The target is the endodeoxyribonuclease RusA: MTTFFMPMIPPTSTHQQQGHTVDKHGVHHFYKRNNGEAEAKLAAHLMKHIPEQPYHGAVQVIVKWCYPIKAKHQDGEPYTNKPDVDNLCKALFDIMTRLHYWGDDKQIYSAVVEKYWADVPGVFVQITEAEKEELK

The starting binder is a nanobody, numbered sequentially along its chain: ELQLVESGGGLVQAGGSLTVSCAASGDISSIAVMGWSRQAPGKERELVAEILVNGRTFYADTVKGRFTISRDNAKNTLYLQMNSLKPEDTAMYYCAAFTIVPRGVNDHWGQGTQVTVSG

Predicted structure:
């Protein structure tokens, strides 16, 4: 089980681009970008928490996006502003896959993704590997 | 901007060895992960090997014990030493990198170099 908290302001927008460049020989060079200062900070934090070995089995991932309290909101109140939880999830899991938290994100059989207003802004992550069925 | 240029592909007999290279230029300080993927005709692209900036390496099960990834930081060049080659290793081999820059994160890949194993 891996558990950590990344103190940061979570993303307030998410942008993913695909494209290519063409060199002087006409050869296409392809890229996929998750643009944003927050995504860069997320990746930098995730570099510090890479498991010693990638998870090889099925994993449950619990993610809590904690946004800094504004106006009349209170700690632990559900955060209902953009970005949508699915967009946040896609950005996070793409980066974690590239950093070898697991071999392929299809290994994620369960994802619990929540957004809150919070006194301490950041991103909570917990990874739990499903127990292998013991035979013999 | 980061550029990745593969070289060293060619025709080799089964059981032989080949080294492919990837020269990185541009914003190389942003690279967190470098590696090799391959795609055979009619098949999906698959990860072959990767090396993290901290030196940790990962290999696909199909190449473990036969292939070795290494990086020469002085030359900014990634290598894949392929030994005990099989016809099943025939594919286009792509150099790839994952970068972290102030404006975001990116995956990059080059044009590829063809490896053909006869046998």

All structures and binding effects here are predictions rather than measurements, and they may be mistaken.

## Variant 1: A96Q+D107H

We begin with two replacements in the binder's CDR3. Ala96 has no steady contact with the target, while Asp107 forms a backbone hydrogen bond with target Lys32 and a salt bridge with target Arg98.

The modelled interface improves, and this variant becomes the current lead. His107 gives up the salt bridge but keeps the backbone bond and still lies against Arg98, while Gln96 finds no lasting partner. These contacts don't explain the gain, and we can't credit either replacement alone.

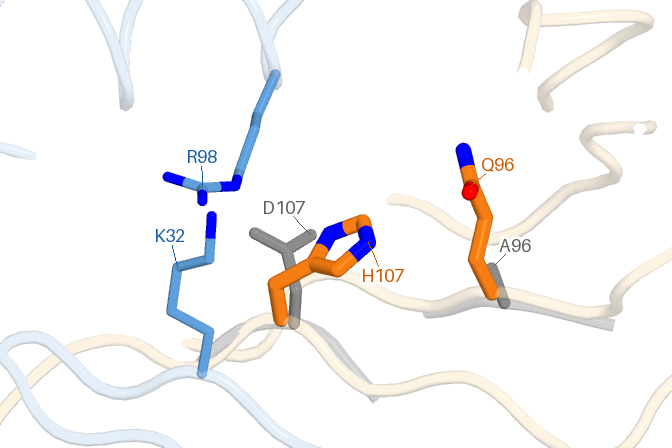
A96Q+D107H is shown with target Lys32 and Arg98, with old side chains in gray, new ones in orange and target residues in blue. These views use one predicted model apiece and draw its polar contacts as dashes; the text goes by what most predictions agree on, which may be fewer bonds.

## Variant 2: H107K

Now lysine replaces that histidine, which contacts target Lys32 and Arg98. Predicted affinity is lower. Lys107 holds neither contact, and binder Asn106 loses its hydrogen bond to target Arg33. A positive charge so close to Arg98 is probably repelled, a problem that aspartate and a largely neutral histidine would avoid.

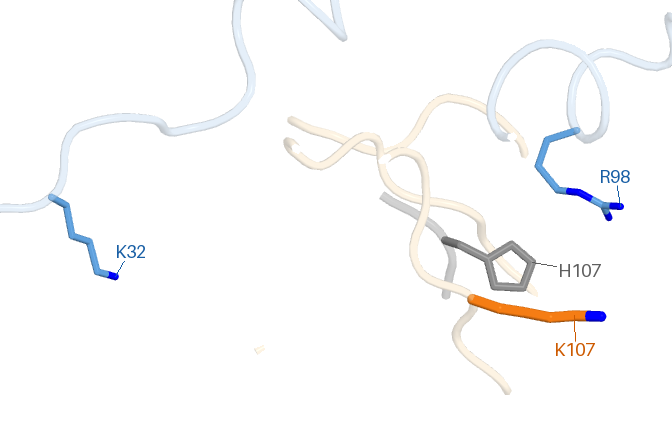
H107K is shown with target Lys32 and Arg98.

## Variant 3: L52D

In CDR2, aspartate replaces Leu52, which in the current lead only brushes target Ile50 and His100. The modelled interface deteriorates sharply. Asp52 makes no steady contact, and binder Arg56 loses its hold on target Glu52. The new carboxylate may be poorly tolerated near that acidic target residue, unsettling the loop.

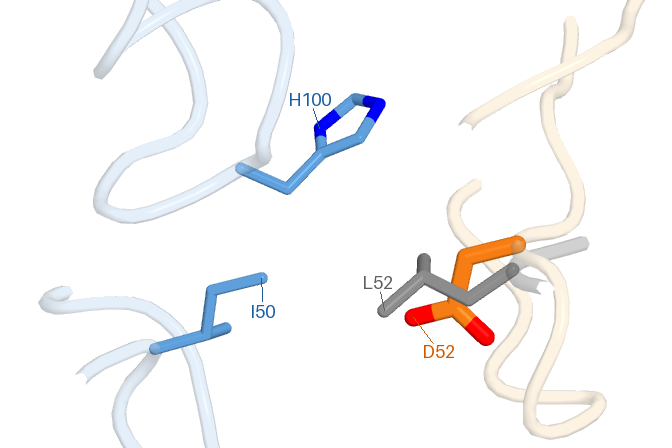
L52D is shown with target Ile50 and His100.

## Variant 4: A32K

In CDR1, Ala32 rests against target Met47. What happens with lysine there? The variant is predicted to bind more tightly and becomes the current lead. The binder's Lys32 still contacts Met47, although its Ile100 no longer does. Lysine's long hydrocarbon stem may suit methionine while leaving the charged tip in water.

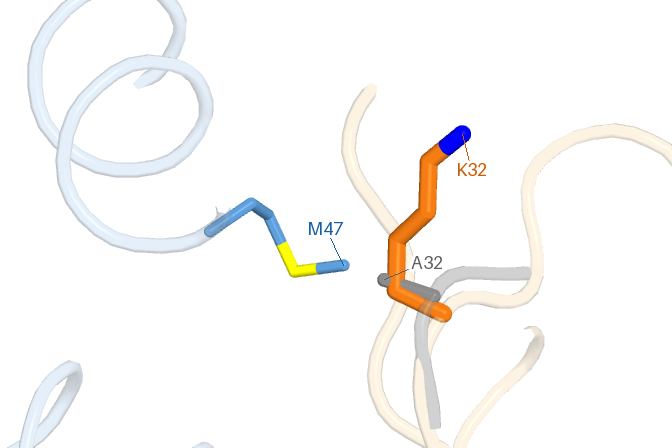
A32K is shown beside target Met47.

## Variant 5: F58Y+A97Y

Two tyrosines arrive together. One replaces CDR2 Phe58, which lies against target Pro54 and His100, and the other replaces CDR3 Ala97, which just grazes target Arg98.

The pair is predicted to be strongly deleterious. The binder can no longer be placed reliably on the target, so we have no new contacts to read. Position 97 gains far more bulk, but this variant alone can't assign the blame.

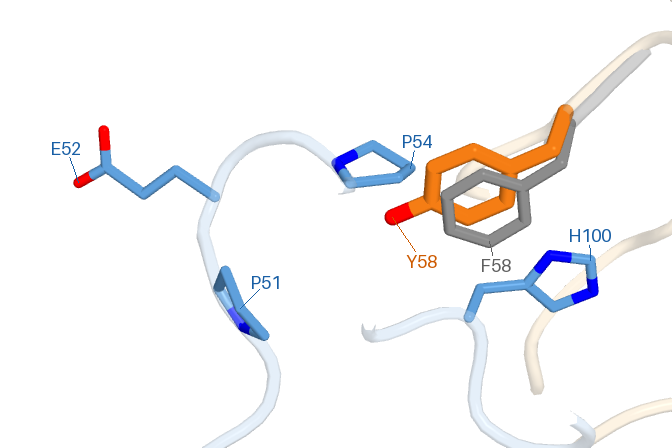
F58Y is laid onto the earlier design's pose, with target Pro51, Glu52, Pro54 and His100.

## Variant 6: R56G

Arg56 in CDR2 hydrogen-bonds to the backbone of target Pro51 and Glu52, and lies along Glu52. Glycine removes that whole side chain, and the variant is predicted to bind more weakly. Gly56 has no steady target contact. The lost hydrogen bonds are the likely cost, perhaps along with a looser loop.

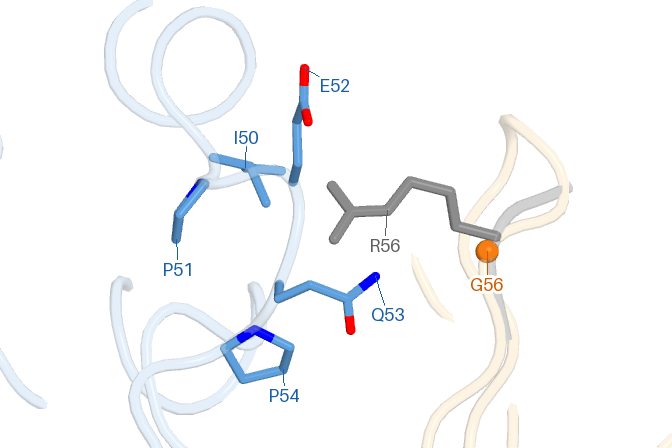
R56G is shown with target residues Ile50 through Pro54.

## Variant 7: N106D

Back in CDR3, Asn106 touches target Arg33 and hydrogen-bonds to it. Replacing it with aspartate is predicted to be neutral, so the current lead stays. Asp106 keeps the contact and forms a salt bridge with Arg33. Pairing charges means stripping some water from them, which may cancel the added attraction.

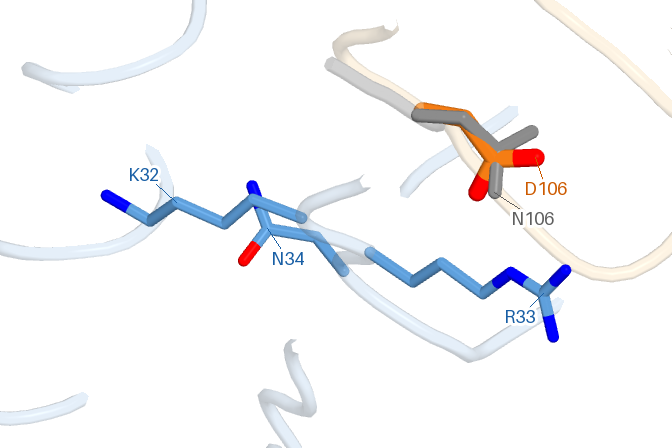
N106D is shown with target Lys32, Arg33 and Asn34.

## Variant 8: R103N

Asparagine replaces CDR3 Arg103, whose backbone hydrogen-bonds to that of target Gly36. Predicted affinity is about the same, and the replacement isn't kept. Asn103 preserves the bond, and binder Gly104 adds another to Gly36. Because this contact runs through the main chain, the side chain probably matters little.

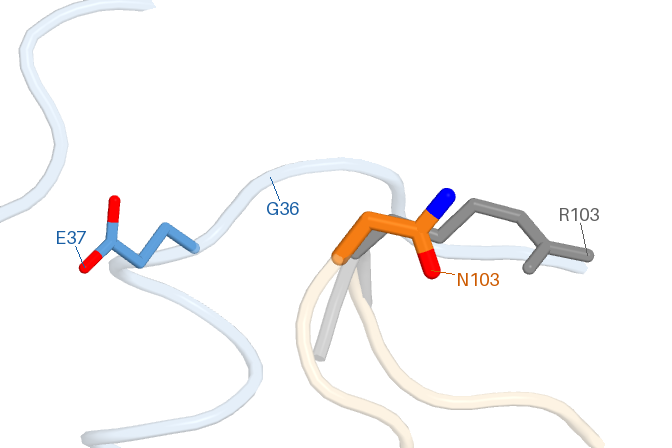
R103N is shown with target Gly36 and Glu37.

## Variant 9: A97W

Here tryptophan replaces CDR3 Ala97, with its faint contact to target Arg98. Predicted affinity is much lower, and no trustworthy binding arrangement emerges. A plausible reading is that the large ring doesn't fit at the base of CDR3 and distorts the loop.

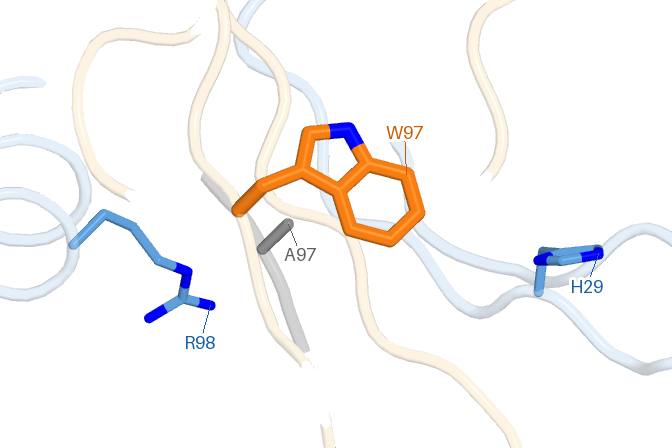
A97W is shown with target His29 and Arg98.

## Variant 10: P102G

Pro102, in the middle of CDR3, skims target Gly36, Glu37 and Ala40. With glycine in its place, the modelled interface deteriorates severely. Gly102 still skims Glu37 and Ala40, so the contacts hardly account for the loss. Glycine's freedom of movement may make the loop's bound shape harder to hold.

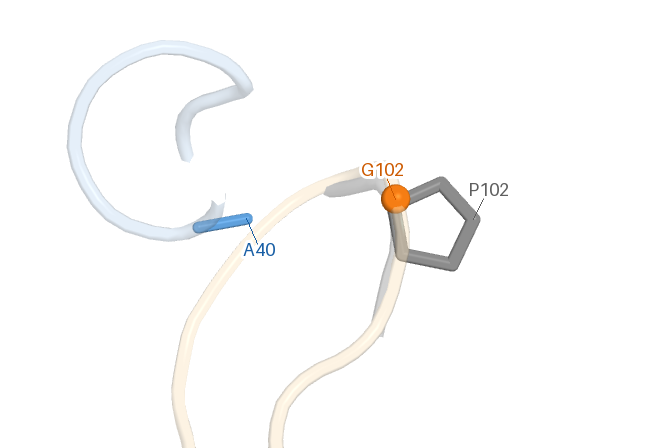
P102G is shown near target Ala40.

## Variant 11: A97Y

We return to binder Ala97, at the edge of target Arg98, and try tyrosine by itself. The variant is predicted to bind far more weakly, and again its position on the target is uncertain. This replacement is therefore enough to produce a loss like that of F58Y+A97Y, leaving the effect of F58Y unknown. Tyrosine and tryptophan both point to a shortage of room here.

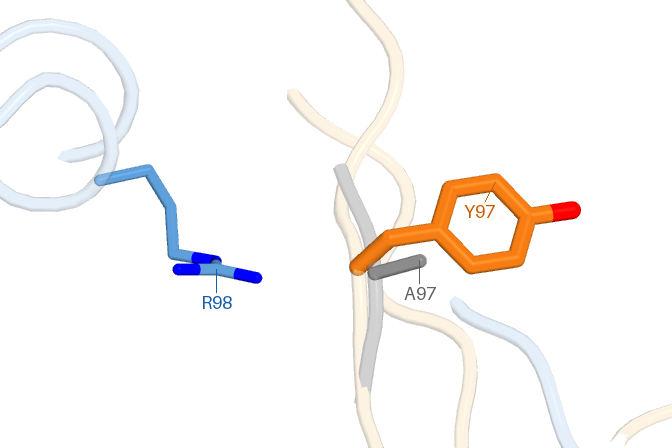
A97Y is laid onto the earlier design's pose, with target Arg98.

## Variant 12: P102L

This time leucine replaces binder Pro102, which lightly touches target Gly36, Glu37 and Ala40. Predicted affinity is essentially unchanged, and proline stays. Leu102 keeps those light contacts, and binder Gly104 gains a backbone bond to Gly36. So the proline ring seems dispensable, and glycine's problem is more likely its flexibility or its lack of a side chain.

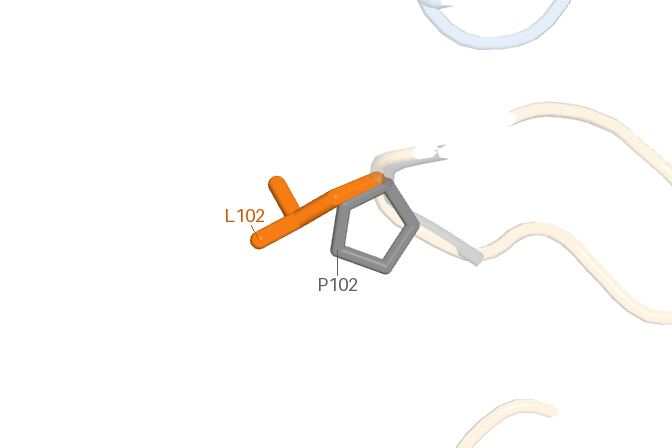
P102L is shown with no target residue close enough to be drawn.

## Variant 13: K32M+R56V

Methionine replaces binder Lys32, which contacts target Met47, and valine replaces binder Arg56, which bonds to the backbone of target Pro51 and Glu52.

Predicted affinity is far lower, and the complex is too uncertain to interpret. Valine can't make arginine's side-chain hydrogen bonds, which fits the loss with R56G, but the methionine may also contribute.

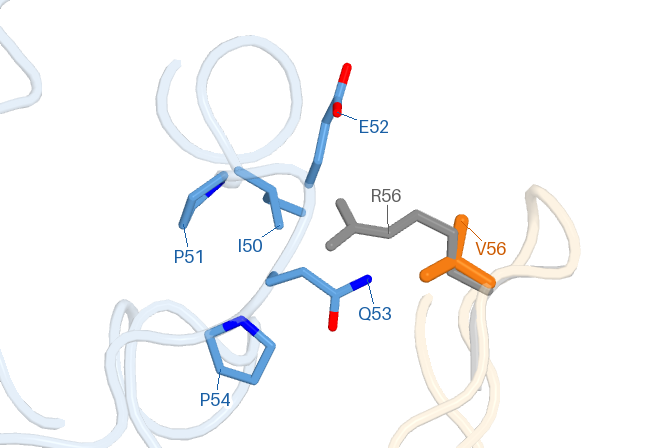
R56V is shown with target residues Ile50 through Pro54.

## Variant 14: V33I

Val33 in CDR1 makes glancing contact with target Arg98, Leu99 and His100. Isoleucine adds just one carbon, and it is predicted to be deleterious. Ile33 presses more closely on Arg98 and Leu99, while binder Phe98 trades contact with target Ile95 for target Ala43. The extra bulk may nudge that ring out of a better position.

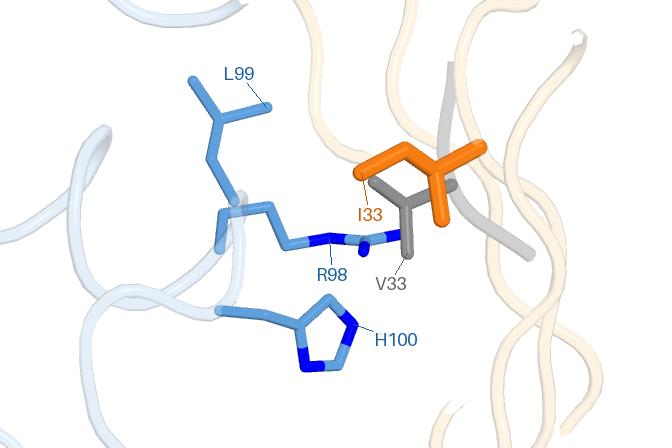
V33I is shown with target Arg98, Leu99 and His100.

## Variant 15: H108F

At the end of CDR3, phenylalanine replaces His108, which only just reaches target Phe30 and Tyr31. The change is predicted to be neutral and isn't carried forward. Phe108 settles against Tyr31, but binder Asn106 loses its packing with target Arg33, so the two effects may cancel.

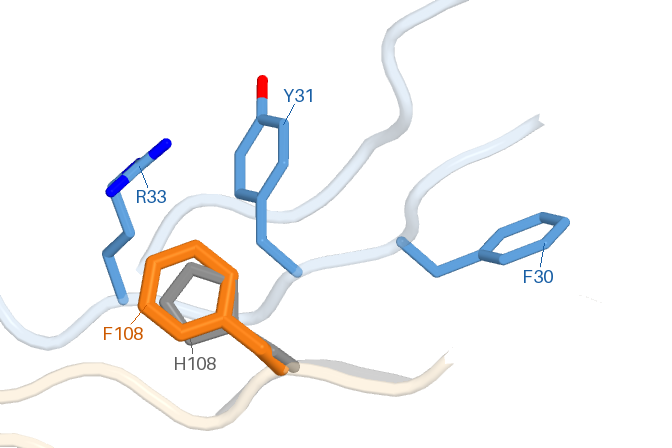
H108F is shown with target Phe30, Tyr31 and Arg33.

## Variant 16: V101I

Isoleucine replaces CDR3 Val101, which has marginal contact with target Ala40. Predicted affinity holds roughly level, and the current lead stands. Ile101 is just as peripheral, so its extra carbon probably finds little target surface to cover.

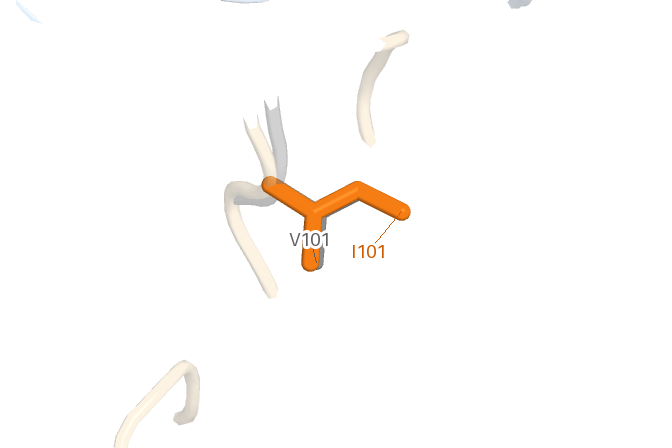
V101I is shown with no target residue near enough to appear.

## Variant 17: E50D

Glu50 in CDR2 forms a salt bridge with target Arg98, and both touches and hydrogen-bonds to target His100. Aspartate offers the same charge on a shorter side chain.

The replacement is predicted to be beneficial, and this variant becomes the current lead. Asp50 keeps all those interactions, and binder Val33 now sits against Arg98. Meanwhile, binder Asn106 loses its packing with target Arg33, and binder His107 loses a hydrogen bond to Arg98. The shorter acid may allow a closer fit with less flexibility to give up, though these mixed changes don't settle the reason.

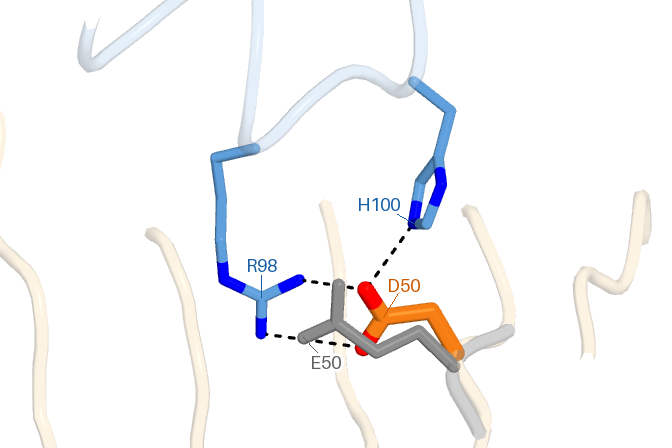
E50D is shown with target Arg98 and His100.

## Variant 18: V33Y

Tyrosine replaces binder Val33, now in contact with target Arg98. The modelled interface deteriorates greatly. Tyr33 itself hydrogen-bonds to the Arg98 backbone and lies against target Arg98, Leu99 and His100, but its neighbors in the binder pay. Asp50 loses its salt bridge, Arg56 its bond to target Glu52, and Phe58 its contact with His100.

Binder Leu47 and Asn106 gain some packing, but binder Glu44 comes close to the like-charged target Asp104. As with isoleucine, added bulk here seems to displace more valuable contacts.

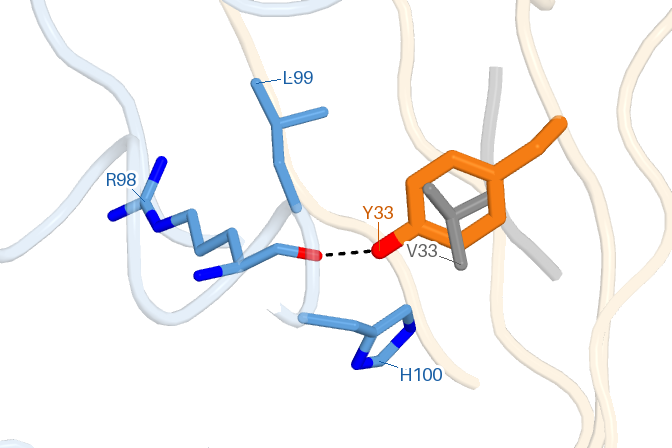
V33Y is shown with target Arg98, Leu99 and His100.

## What the predictions favor

The best design overall carries A32K+E50D+A96Q+D107H. It is predicted to bind far more tightly than the starting nanobody, with a confidently modelled interface.

Its sequence is: ELQLVESGGGLVQAGGSLTVSCAASGDISSIKVMGWSRQAPGKERELVADILVNGRTFYADTVKGRFTISRDNAKNTLYLQMNSLKPEDTAMYYCQAFTIVPRGVNHHWGQGTQVTVSG

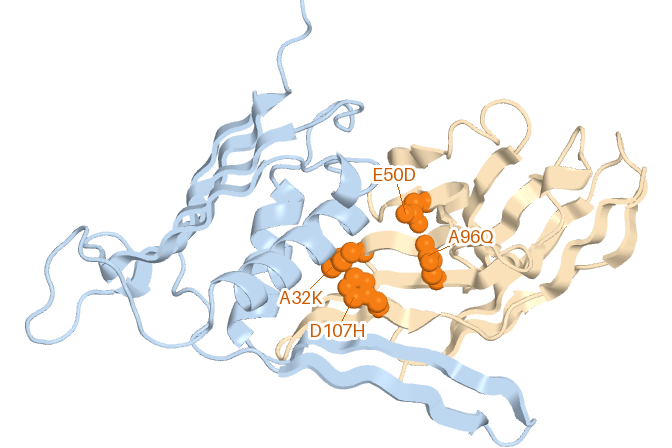
The whole final complex is shown with the target in pale blue, the binder in pale orange and the side chains that differ from the start as orange spheres.

So what does RusA want from a binder? The predictions favor a close fit around target Arg98 and His100. A short acid at binder position 50 engages both, while binder Val33, Gln96 and His107 surround the arginine, the last two being supported only as a pair. Nonpolar contacts flank this center: binder Phe98 meets target Ile95 and Leu99, binder Phe58 meets target Pro54 and His100, and binder Ile100 meets target Ala40 and Ala43. Lysine is preferred to alanine at binder position 32, beside target Met47, and arginine at 56 reaches the target backbone at Pro51 and Glu52.

Binder positions 103, 105, 107 and 109 pair backbone to backbone with target Gly36, Asn34, Lys32 and Phe30, so the shape of CDR3 looks worth preserving. The tested replacements at 101, 103, 106 and 108, and leucine at 102, make little predicted difference. The predictions argue against large aromatics at binder position 97, side chains bigger than valine at 33, glycine at 102, aspartate at 52, lysine at 107 and removing the arginine at 56.